User: Which surface of bacterial small ribosomal subunit protein uS17 does this 68-residue minibinder cover?

Target: MAERGKRKFRTGIVVSDKSNKTRQVSVERTYRHSLYDRVLRSKSKFIVHDEKNISHVGDTVKIMESRPLSKMKRWVLVEVVNKTSEI

Starting binder: DDEEEIRNMFVDIKREVNENAGKLSARKVSKFRAYIRMIESHVPDVAADDIMKMIRRLRAELEKLVAQ

Structure prediction before any mutation:
């Protein structure tokens, strides 16, 4: 049986890479409205730590919720899922 | 202004994909077009200079693939 993780993962698009070791990542959420069966979409921006500066604007990335030992950033880059260079 | 520049950049990259379709696989053409649509979907929510950077990076990849 797989252990349930204590940390949340999200997948999104890097929308800003201007700051050293810091990225803004846009995560789109799609869900169905139970009453009208409508698809709803929302986008949230996350401040993500990228220690090695490996992600760049336009890349699809997986991010993980970090422990709340820092008050500034709560997400870290796990991996680059799709790079612009791999189209 | 930035809005017009961004529109022109989209027109230019779409044209370049079309003009170079013979040097790309159908799969690659489809991926470039999907990536363009993804960038377009973020225009309302993302700073103009970041949108332009996304387009420039995509254009650089296209030029690299065409030049090989």
């Amino acid at each position: 049986m797989a252990e349930r993780g204590k940390r949340k993962f999200r997948t999104g698009i890097v929308v800003s890479d201007k700051s050293n070791k810091t990225r803004q990542v846009s995560v789109e959420r799609t869900y169905r409205h139970s009453l009208y069966d409508r698809v709803l979409r929302s986008k949230s921006k996350f401040i993500v730590h990228d220690e090695k500066n490996i992600s760049h604007v336009g890349d699809t990335v997986k991010i993980m919720e970090s422990r709340p030992l820092s008050k500034m950033k709560r997400w870290v880059l796990v991996e680059v899922v799709n790079k612009t260079s791999e189209i | 202004d930035d809005e017009e520049e961004i529109r022109n950049m989209f027109v230019d990259i779409k044209r370049e994909v079309n003009e170079n379709a013979g040097k790309l696989s159908a799969r690659k053409v489809s991926k470039f077009r999907a990536y363009i649509r993804m960038i377009e979907s973020h225009v309302p929510d993302v700073a103009a200079d970041d949108i332009m950077k996304m387009i420039r990076r995509l254009r650089a990849e296209l030029e690299k693939l065409v030049a090989q």

Reply: It covers the target's strands around Ile13, Val15 and Gly58, loops carrying Asp17, Lys18 and Val57, and the tail from Thr84 to Ile87. The binder uses helices 2 and 3 and the loop between them. Every structure and binding outcome here comes from computation, not experiment.

User: Characterise the effect of D1S/Y35H. Binder Asp1, at the N-terminus, has no steady target contact; Tyr35, in helix 2, rests against target Ile87.

Reply: Unfavourable: predicted binding suffers, so the starting design stays. Ser1 makes no steady contact, while His35 keeps target Ile87 and hydrogen-bonds to Thr84 and the Gly58 backbone. These contacts don't explain the decline.

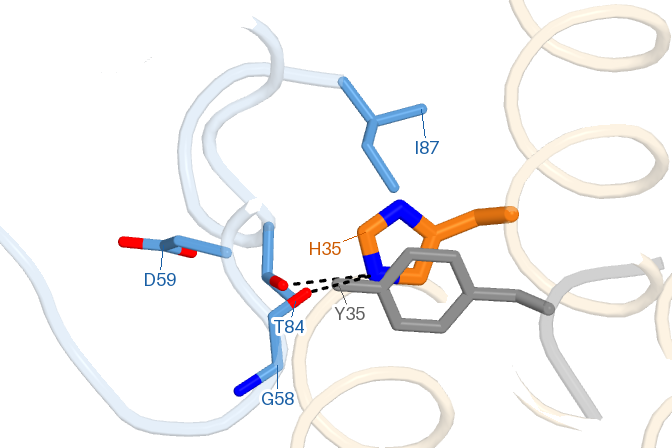
Y35H near target Gly58, Asp59, Thr84 and Ile87, with the old side chain gray, the new one orange and target residues blue. The close-ups each come from a single predicted structure, whose polar contacts are dashed; the discussion ignores those that don't recur across predictions.

User: Does E19D/Y35H represent an improvement? It pairs the same histidine with a replacement at binder Glu19, in helix 1, which has no steady target contact.

Reply: No, a large predicted regression from the start. The variant has no reliable placement on the target, leaving no contacts to interpret.

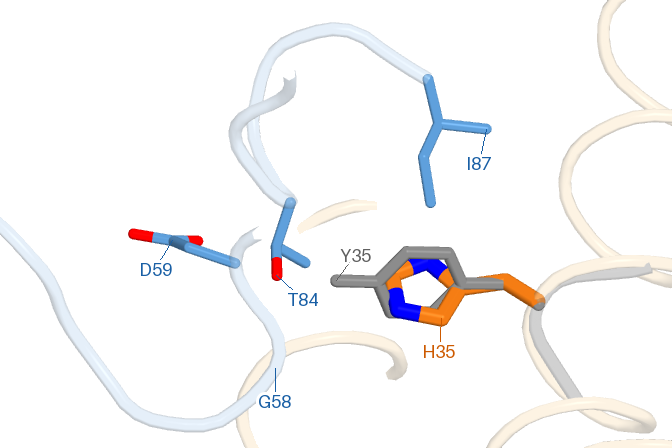
Y35H laid onto the earlier pose, beside target Gly58, Asp59, Thr84 and Ile87.

User: Is E61A expected to increase affinity? Binder Glu61, in helix 3, lies against target Ser85.

Reply: Yes, a large increase is expected, making this the best design so far. Ala61 only grazes target Thr84 and Ser85. Alanine may spare the cost of confining an unpaired charge against the tail, and it suits a helix.

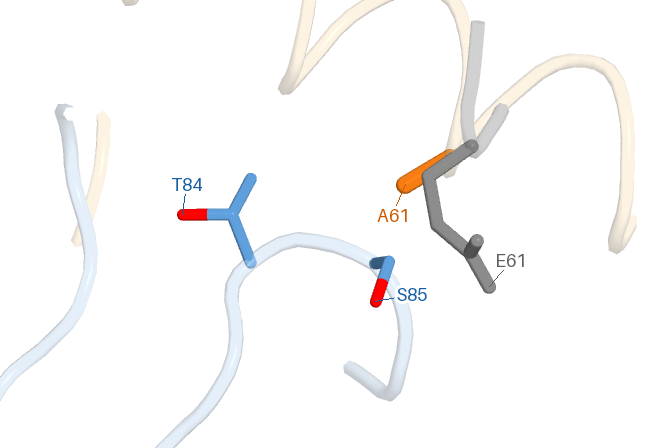
E61A beside target Thr84 and Ser85.

User: I'm deciding whether to order that design with E19D added, shortening the binder's noncontacting glutamate. Does it bind better or worse?

Reply: Neither; it's predicted to be about the same, so Glu19 stays. Asp19 also lacks a steady contact, which suggests this position matters little here.

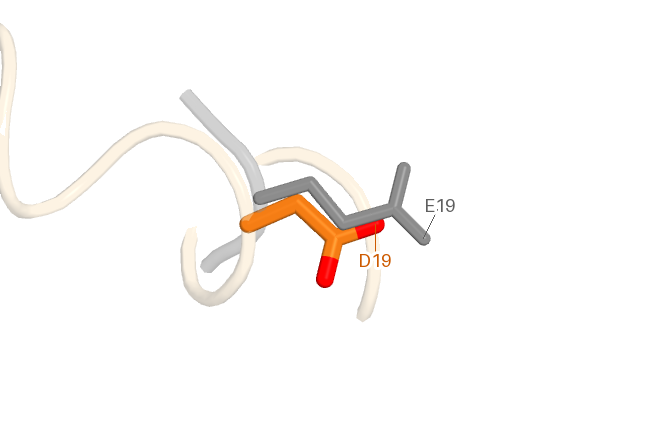
E19D, with no target residue close enough to draw.

User: Tell me if Y35Q/K53Y compromises binding. Binder Tyr35 touches target Ile87; binder Lys53, in helix 3, forms a salt bridge with target Asp17 and leans on Val57.

Reply: Yes, predicted binding is severely compromised. Gln35 hydrogen-bonds to target Thr60, Asn82 and the Gly58 backbone but leaves Ile87. Tyr53 loses the salt bridge and only brushes target Val57. Contacts also shift along helix 2. Lost charge pairing and tail packing may both contribute.

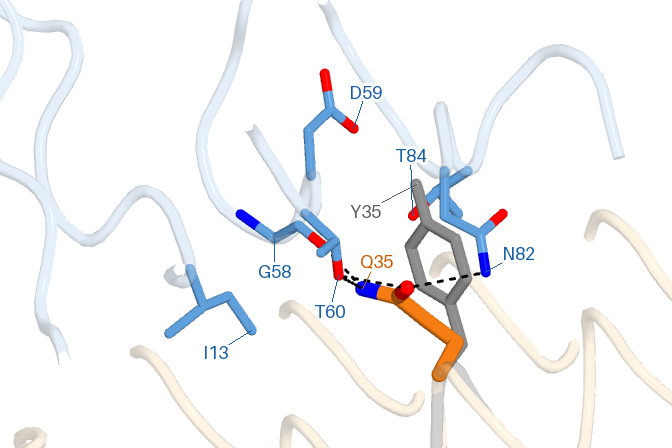
Y35Q, with the old binder laid onto the new pose, near target Gly58, Thr60 and Asn82.

User: Characterise D1S/D50Q. Binder Asp1 has no steady partner; Asp50, in helix 3, sits against target Val15 and Ser16 and forms a salt bridge with Lys18.

Reply: Favourable: predicted binding improves, and both replacements join E61A. Ser1 remains without a partner. Gln50 nestles against target Ser16 and Lys18 and hydrogen-bonds to the Asp17 backbone, while binder Met54 loses target Gly58. A neutral amide may suit the neighbourhood of acidic Asp17 better, though neither replacement is tested alone.

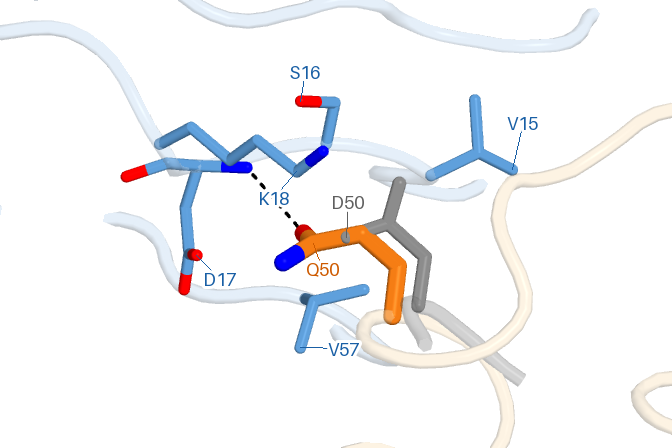
D50Q among target Val15, Ser16, Asp17, Lys18 and Val57.

User: Does A47L improve on this new best design so far? Binder Ala47, in the loop, just grazes target Lys18.

Reply: No; modelled binding is neither better nor worse, so alanine stays. Leu47 also only grazes that lysine, so its extra bulk apparently finds little use.

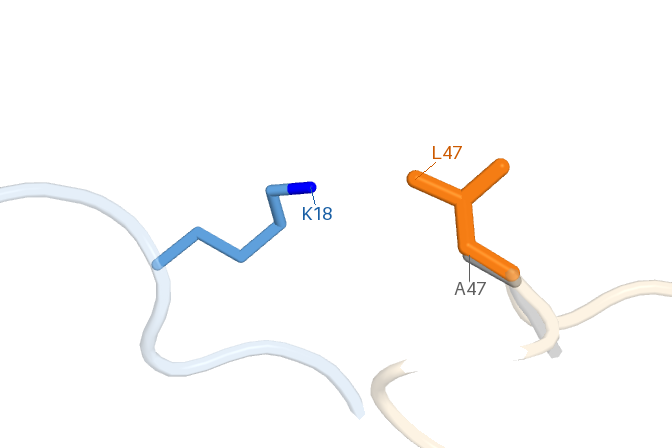
A47L near target Lys18.

User: Is L58E expected to increase affinity? Binder Leu58, in helix 3, rests on target Thr84.

Reply: No; a large decrease is expected, and no dependable bound arrangement emerges. A carboxylate probably pays heavily to shed water where leucine fits against the tail.

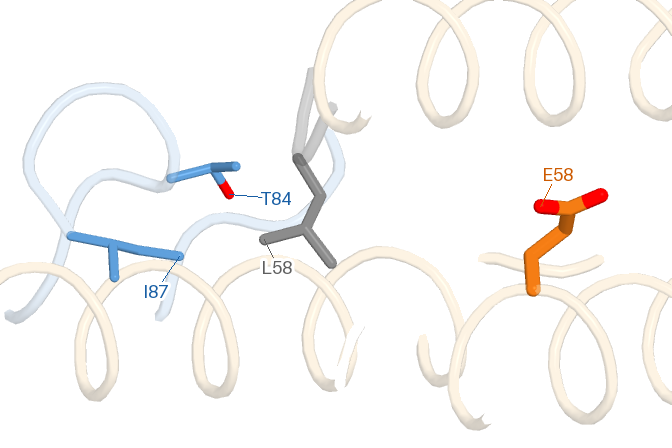
L58E laid onto the earlier pose, near target Thr84 and Ile87.

User: I'm considering ordering K31F/M54W. Binder Lys31, in helix 2, touches target Ile87; binder Met54, in helix 3, covers target Val15 and Val57. Better or worse?

Reply: Much worse; predicted binding drops, and the binder's position becomes uncertain. Tryptophan may be too bulky beside the valines, but Phe31 could also be responsible.

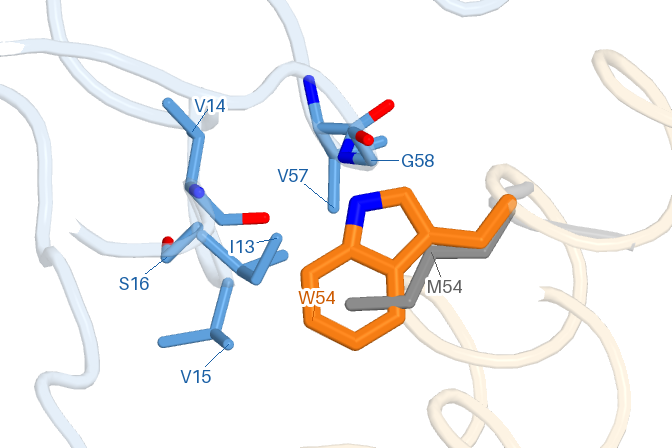
M54W laid onto the earlier pose, near target Ile13, Val15, Val57 and Gly58.

User: Tell me if F32I compromises binding. Binder Phe32, in helix 2, lies against target Ile87.

Reply: No, predicted binding is intact, though the variant isn't adopted. Ile32 scarcely reaches Ile87, and binder Lys28 and Leu58 lose packing against the tail. Binder Leu65 gains contact with target Ile87, perhaps compensating.

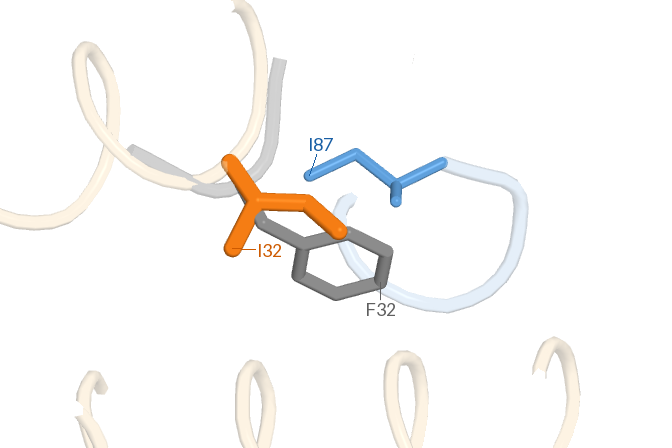
F32I beside target Ile87.

User: Characterise Y35R, replacing the binder tyrosine that rests on target Ile87.

Reply: Neutral: predicted binding is essentially unaltered, so tyrosine stays. Arg35 keeps target Ile87 and hydrogen-bonds to Thr84 and the Gly58 backbone; binder Met54 regains target Gly58. The new bonds may merely replace bonds to water.

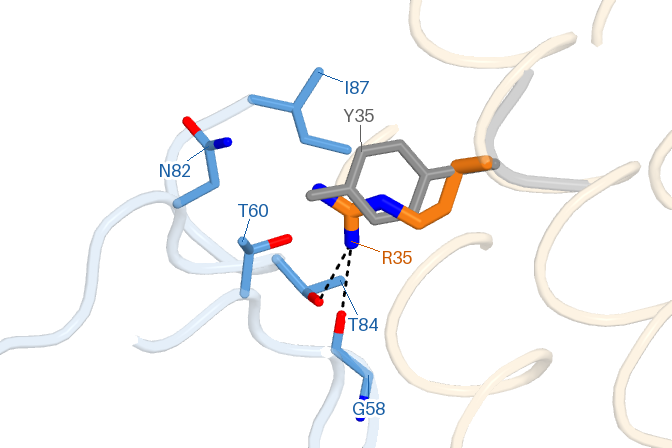
Y35R near target Gly58, Thr84 and Ile87.

User: Is K53H an improvement? Binder Lys53 pairs with target Asp17 and touches Val57.

Reply: No, a predicted regression. His53 keeps target Val57 but loses the salt bridge, probably because histidine is shorter and mostly uncharged. The tyrosine variant loses that pairing too.

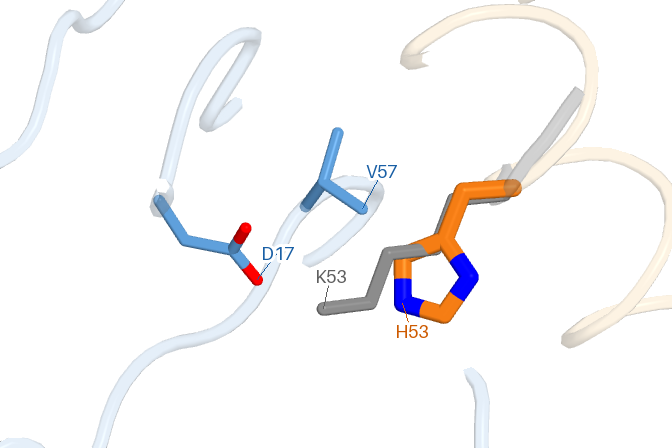
K53H beside target Asp17 and Val57.

User: Is K28H/F32Y expected to increase affinity? Binder Lys28 and Phe32, in helix 2, both touch target Ile87, and the lysine hydrogen-bonds to its backbone.

Reply: No; little change is expected, and neither is kept. Tyr32 maintains the packing, but His28 loses the hydrogen bond and most contact, and binder Lys31 leaves target Ile87. These lysine contacts appear dispensable.

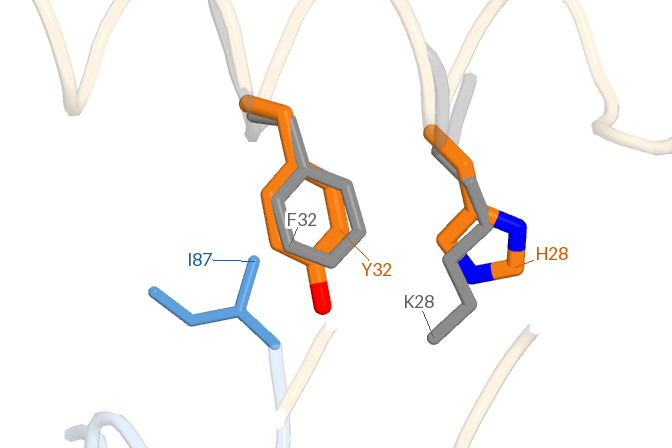
K28H/F32Y around target Ile87.

User: Before I order Q50W/L58M, does it bind better or worse? Binder Gln50 contacts target Ser16, Lys18 and the Asp17 backbone; binder Leu58 meets target Thr84.

Reply: Worse; predicted binding drops sharply, with no trustworthy placement. Tryptophan may crowd the loop and forfeit glutamine's hydrogen bond, although methionine's share can't be separated.

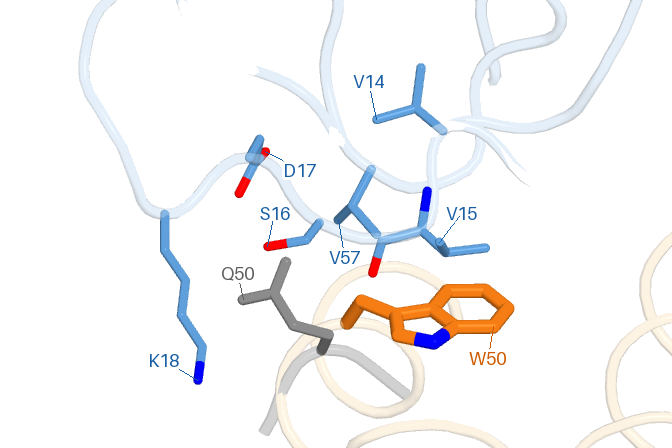
Q50W laid onto the earlier pose, near target Ser16, Asp17 and Lys18.

User: Tell me if Y35M/L65Q compromises binding. Binder Tyr35 rests on target Ile87, which binder Leu65, in helix 3, only brushes.

Reply: No, modelled binding holds about level, and neither is carried forward. Both new side chains lie against Ile87, and Gln65 hydrogen-bonds to its backbone. Methionine may stand in for tyrosine's nonpolar surface.

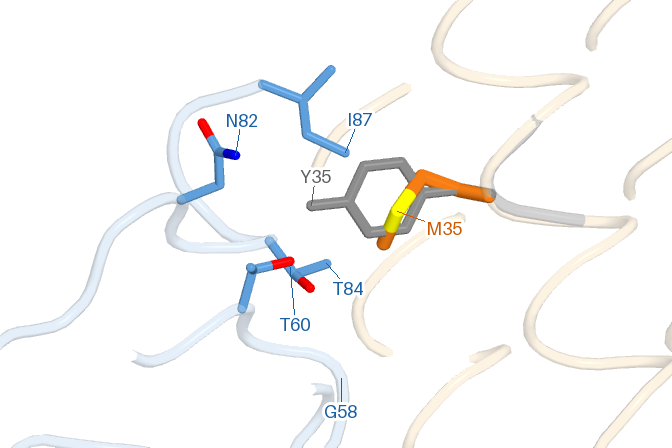
Y35M near target Gly58, Thr84 and Ile87.

User: Characterise V46E. Binder Val46, in the loop, sits against target Val15.

Reply: Strongly unfavourable: predicted binding suffers, and no convincing complex forms in the model. The likely cause is a charge pressed onto a nonpolar patch.

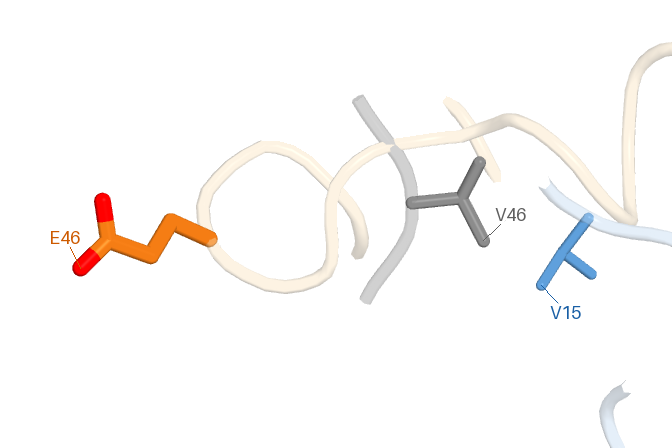
V46E laid onto the earlier pose, beside target Val15.

User: Does M38L represent an improvement? Binder Met38, in helix 2, touches target Ile13.

Reply: No; predicted binding is neither better nor worse, so methionine stays. Leu38 makes the same contact, suggesting that either nonpolar side chain serves.

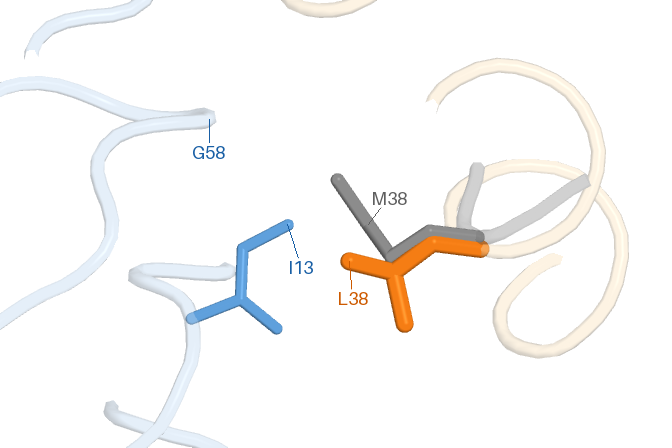
M38L near target Ile13 and Gly58.

User: Is K31A/S41N expected to increase affinity? Binder Lys31 touches target Ile87; binder Ser41, also in helix 2, hydrogen-bonds to target Lys43 through backbone and side chain.

Reply: No; no real change is expected, and neither is kept. Ala31 hardly reaches target Ile87, and Asn41 retains only the backbone bond. Binder Asp45 gains a salt bridge with target Lys43, possibly offsetting those losses.

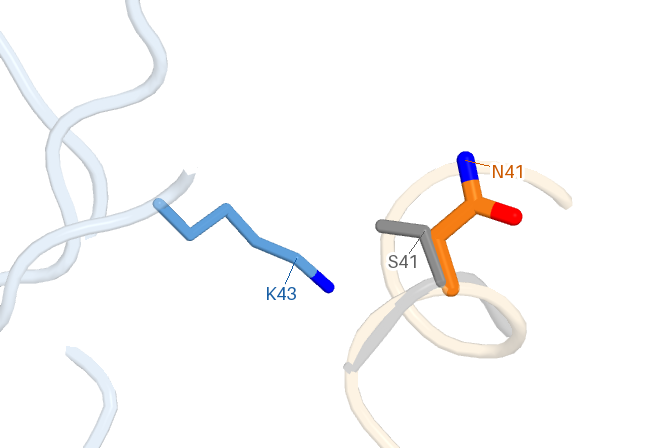
S41N beside target Lys43.

User: Which design is best overall, and what does this target want from a binder?

Reply: The best is D1S/D50Q/E61A, predicted to bind far better than the start, with a confidently modelled interface: SDEEEIRNMFVDIKREVNENAGKLSARKVSKFRAYIRMIESHVPDVAADQIMKMIRRLRAALEKLVAQ

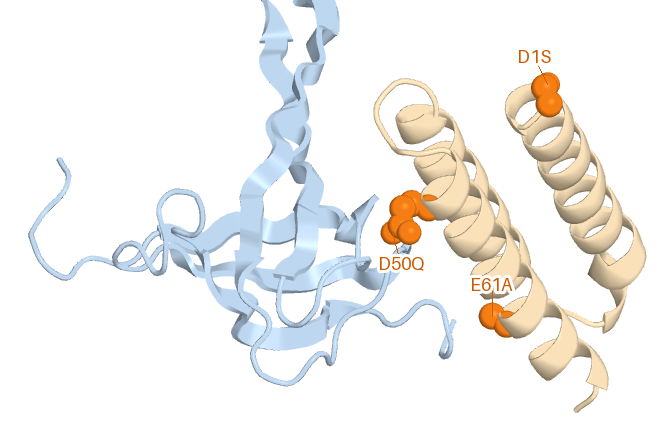
The whole final complex, target pale blue and binder pale orange, with side chains that differ from the start as orange spheres.

The predictions favour a nonpolar centre: binder Met38 or leucine on target Ile13, binder Val46 and Met54 on target Val15, and binder Leu58 on target Thr84. Beside the tail, they strongly prefer small, uncharged alanine to glutamate at binder position 61.

Near target Asp17, they favour positively charged binder Lys53 and probably neutral Gln50. The binder's Asp49 and Arg57 form salt bridges with target Lys18 and Asp59 respectively, and its His42 hydrogen-bonds to target Ser26, but no variant tests these positions.

Around target Ile87 there is more latitude: binder position 35 accepts tyrosine, arginine or, alongside Gln65, methionine, whereas variants carrying histidine or glutamine there fare worse. The predictions argue against glutamate at binder positions 46 and 58, less certainly against tryptophan at 50 and 54, and against assuming that extra hydrogen bonds mean tighter binding.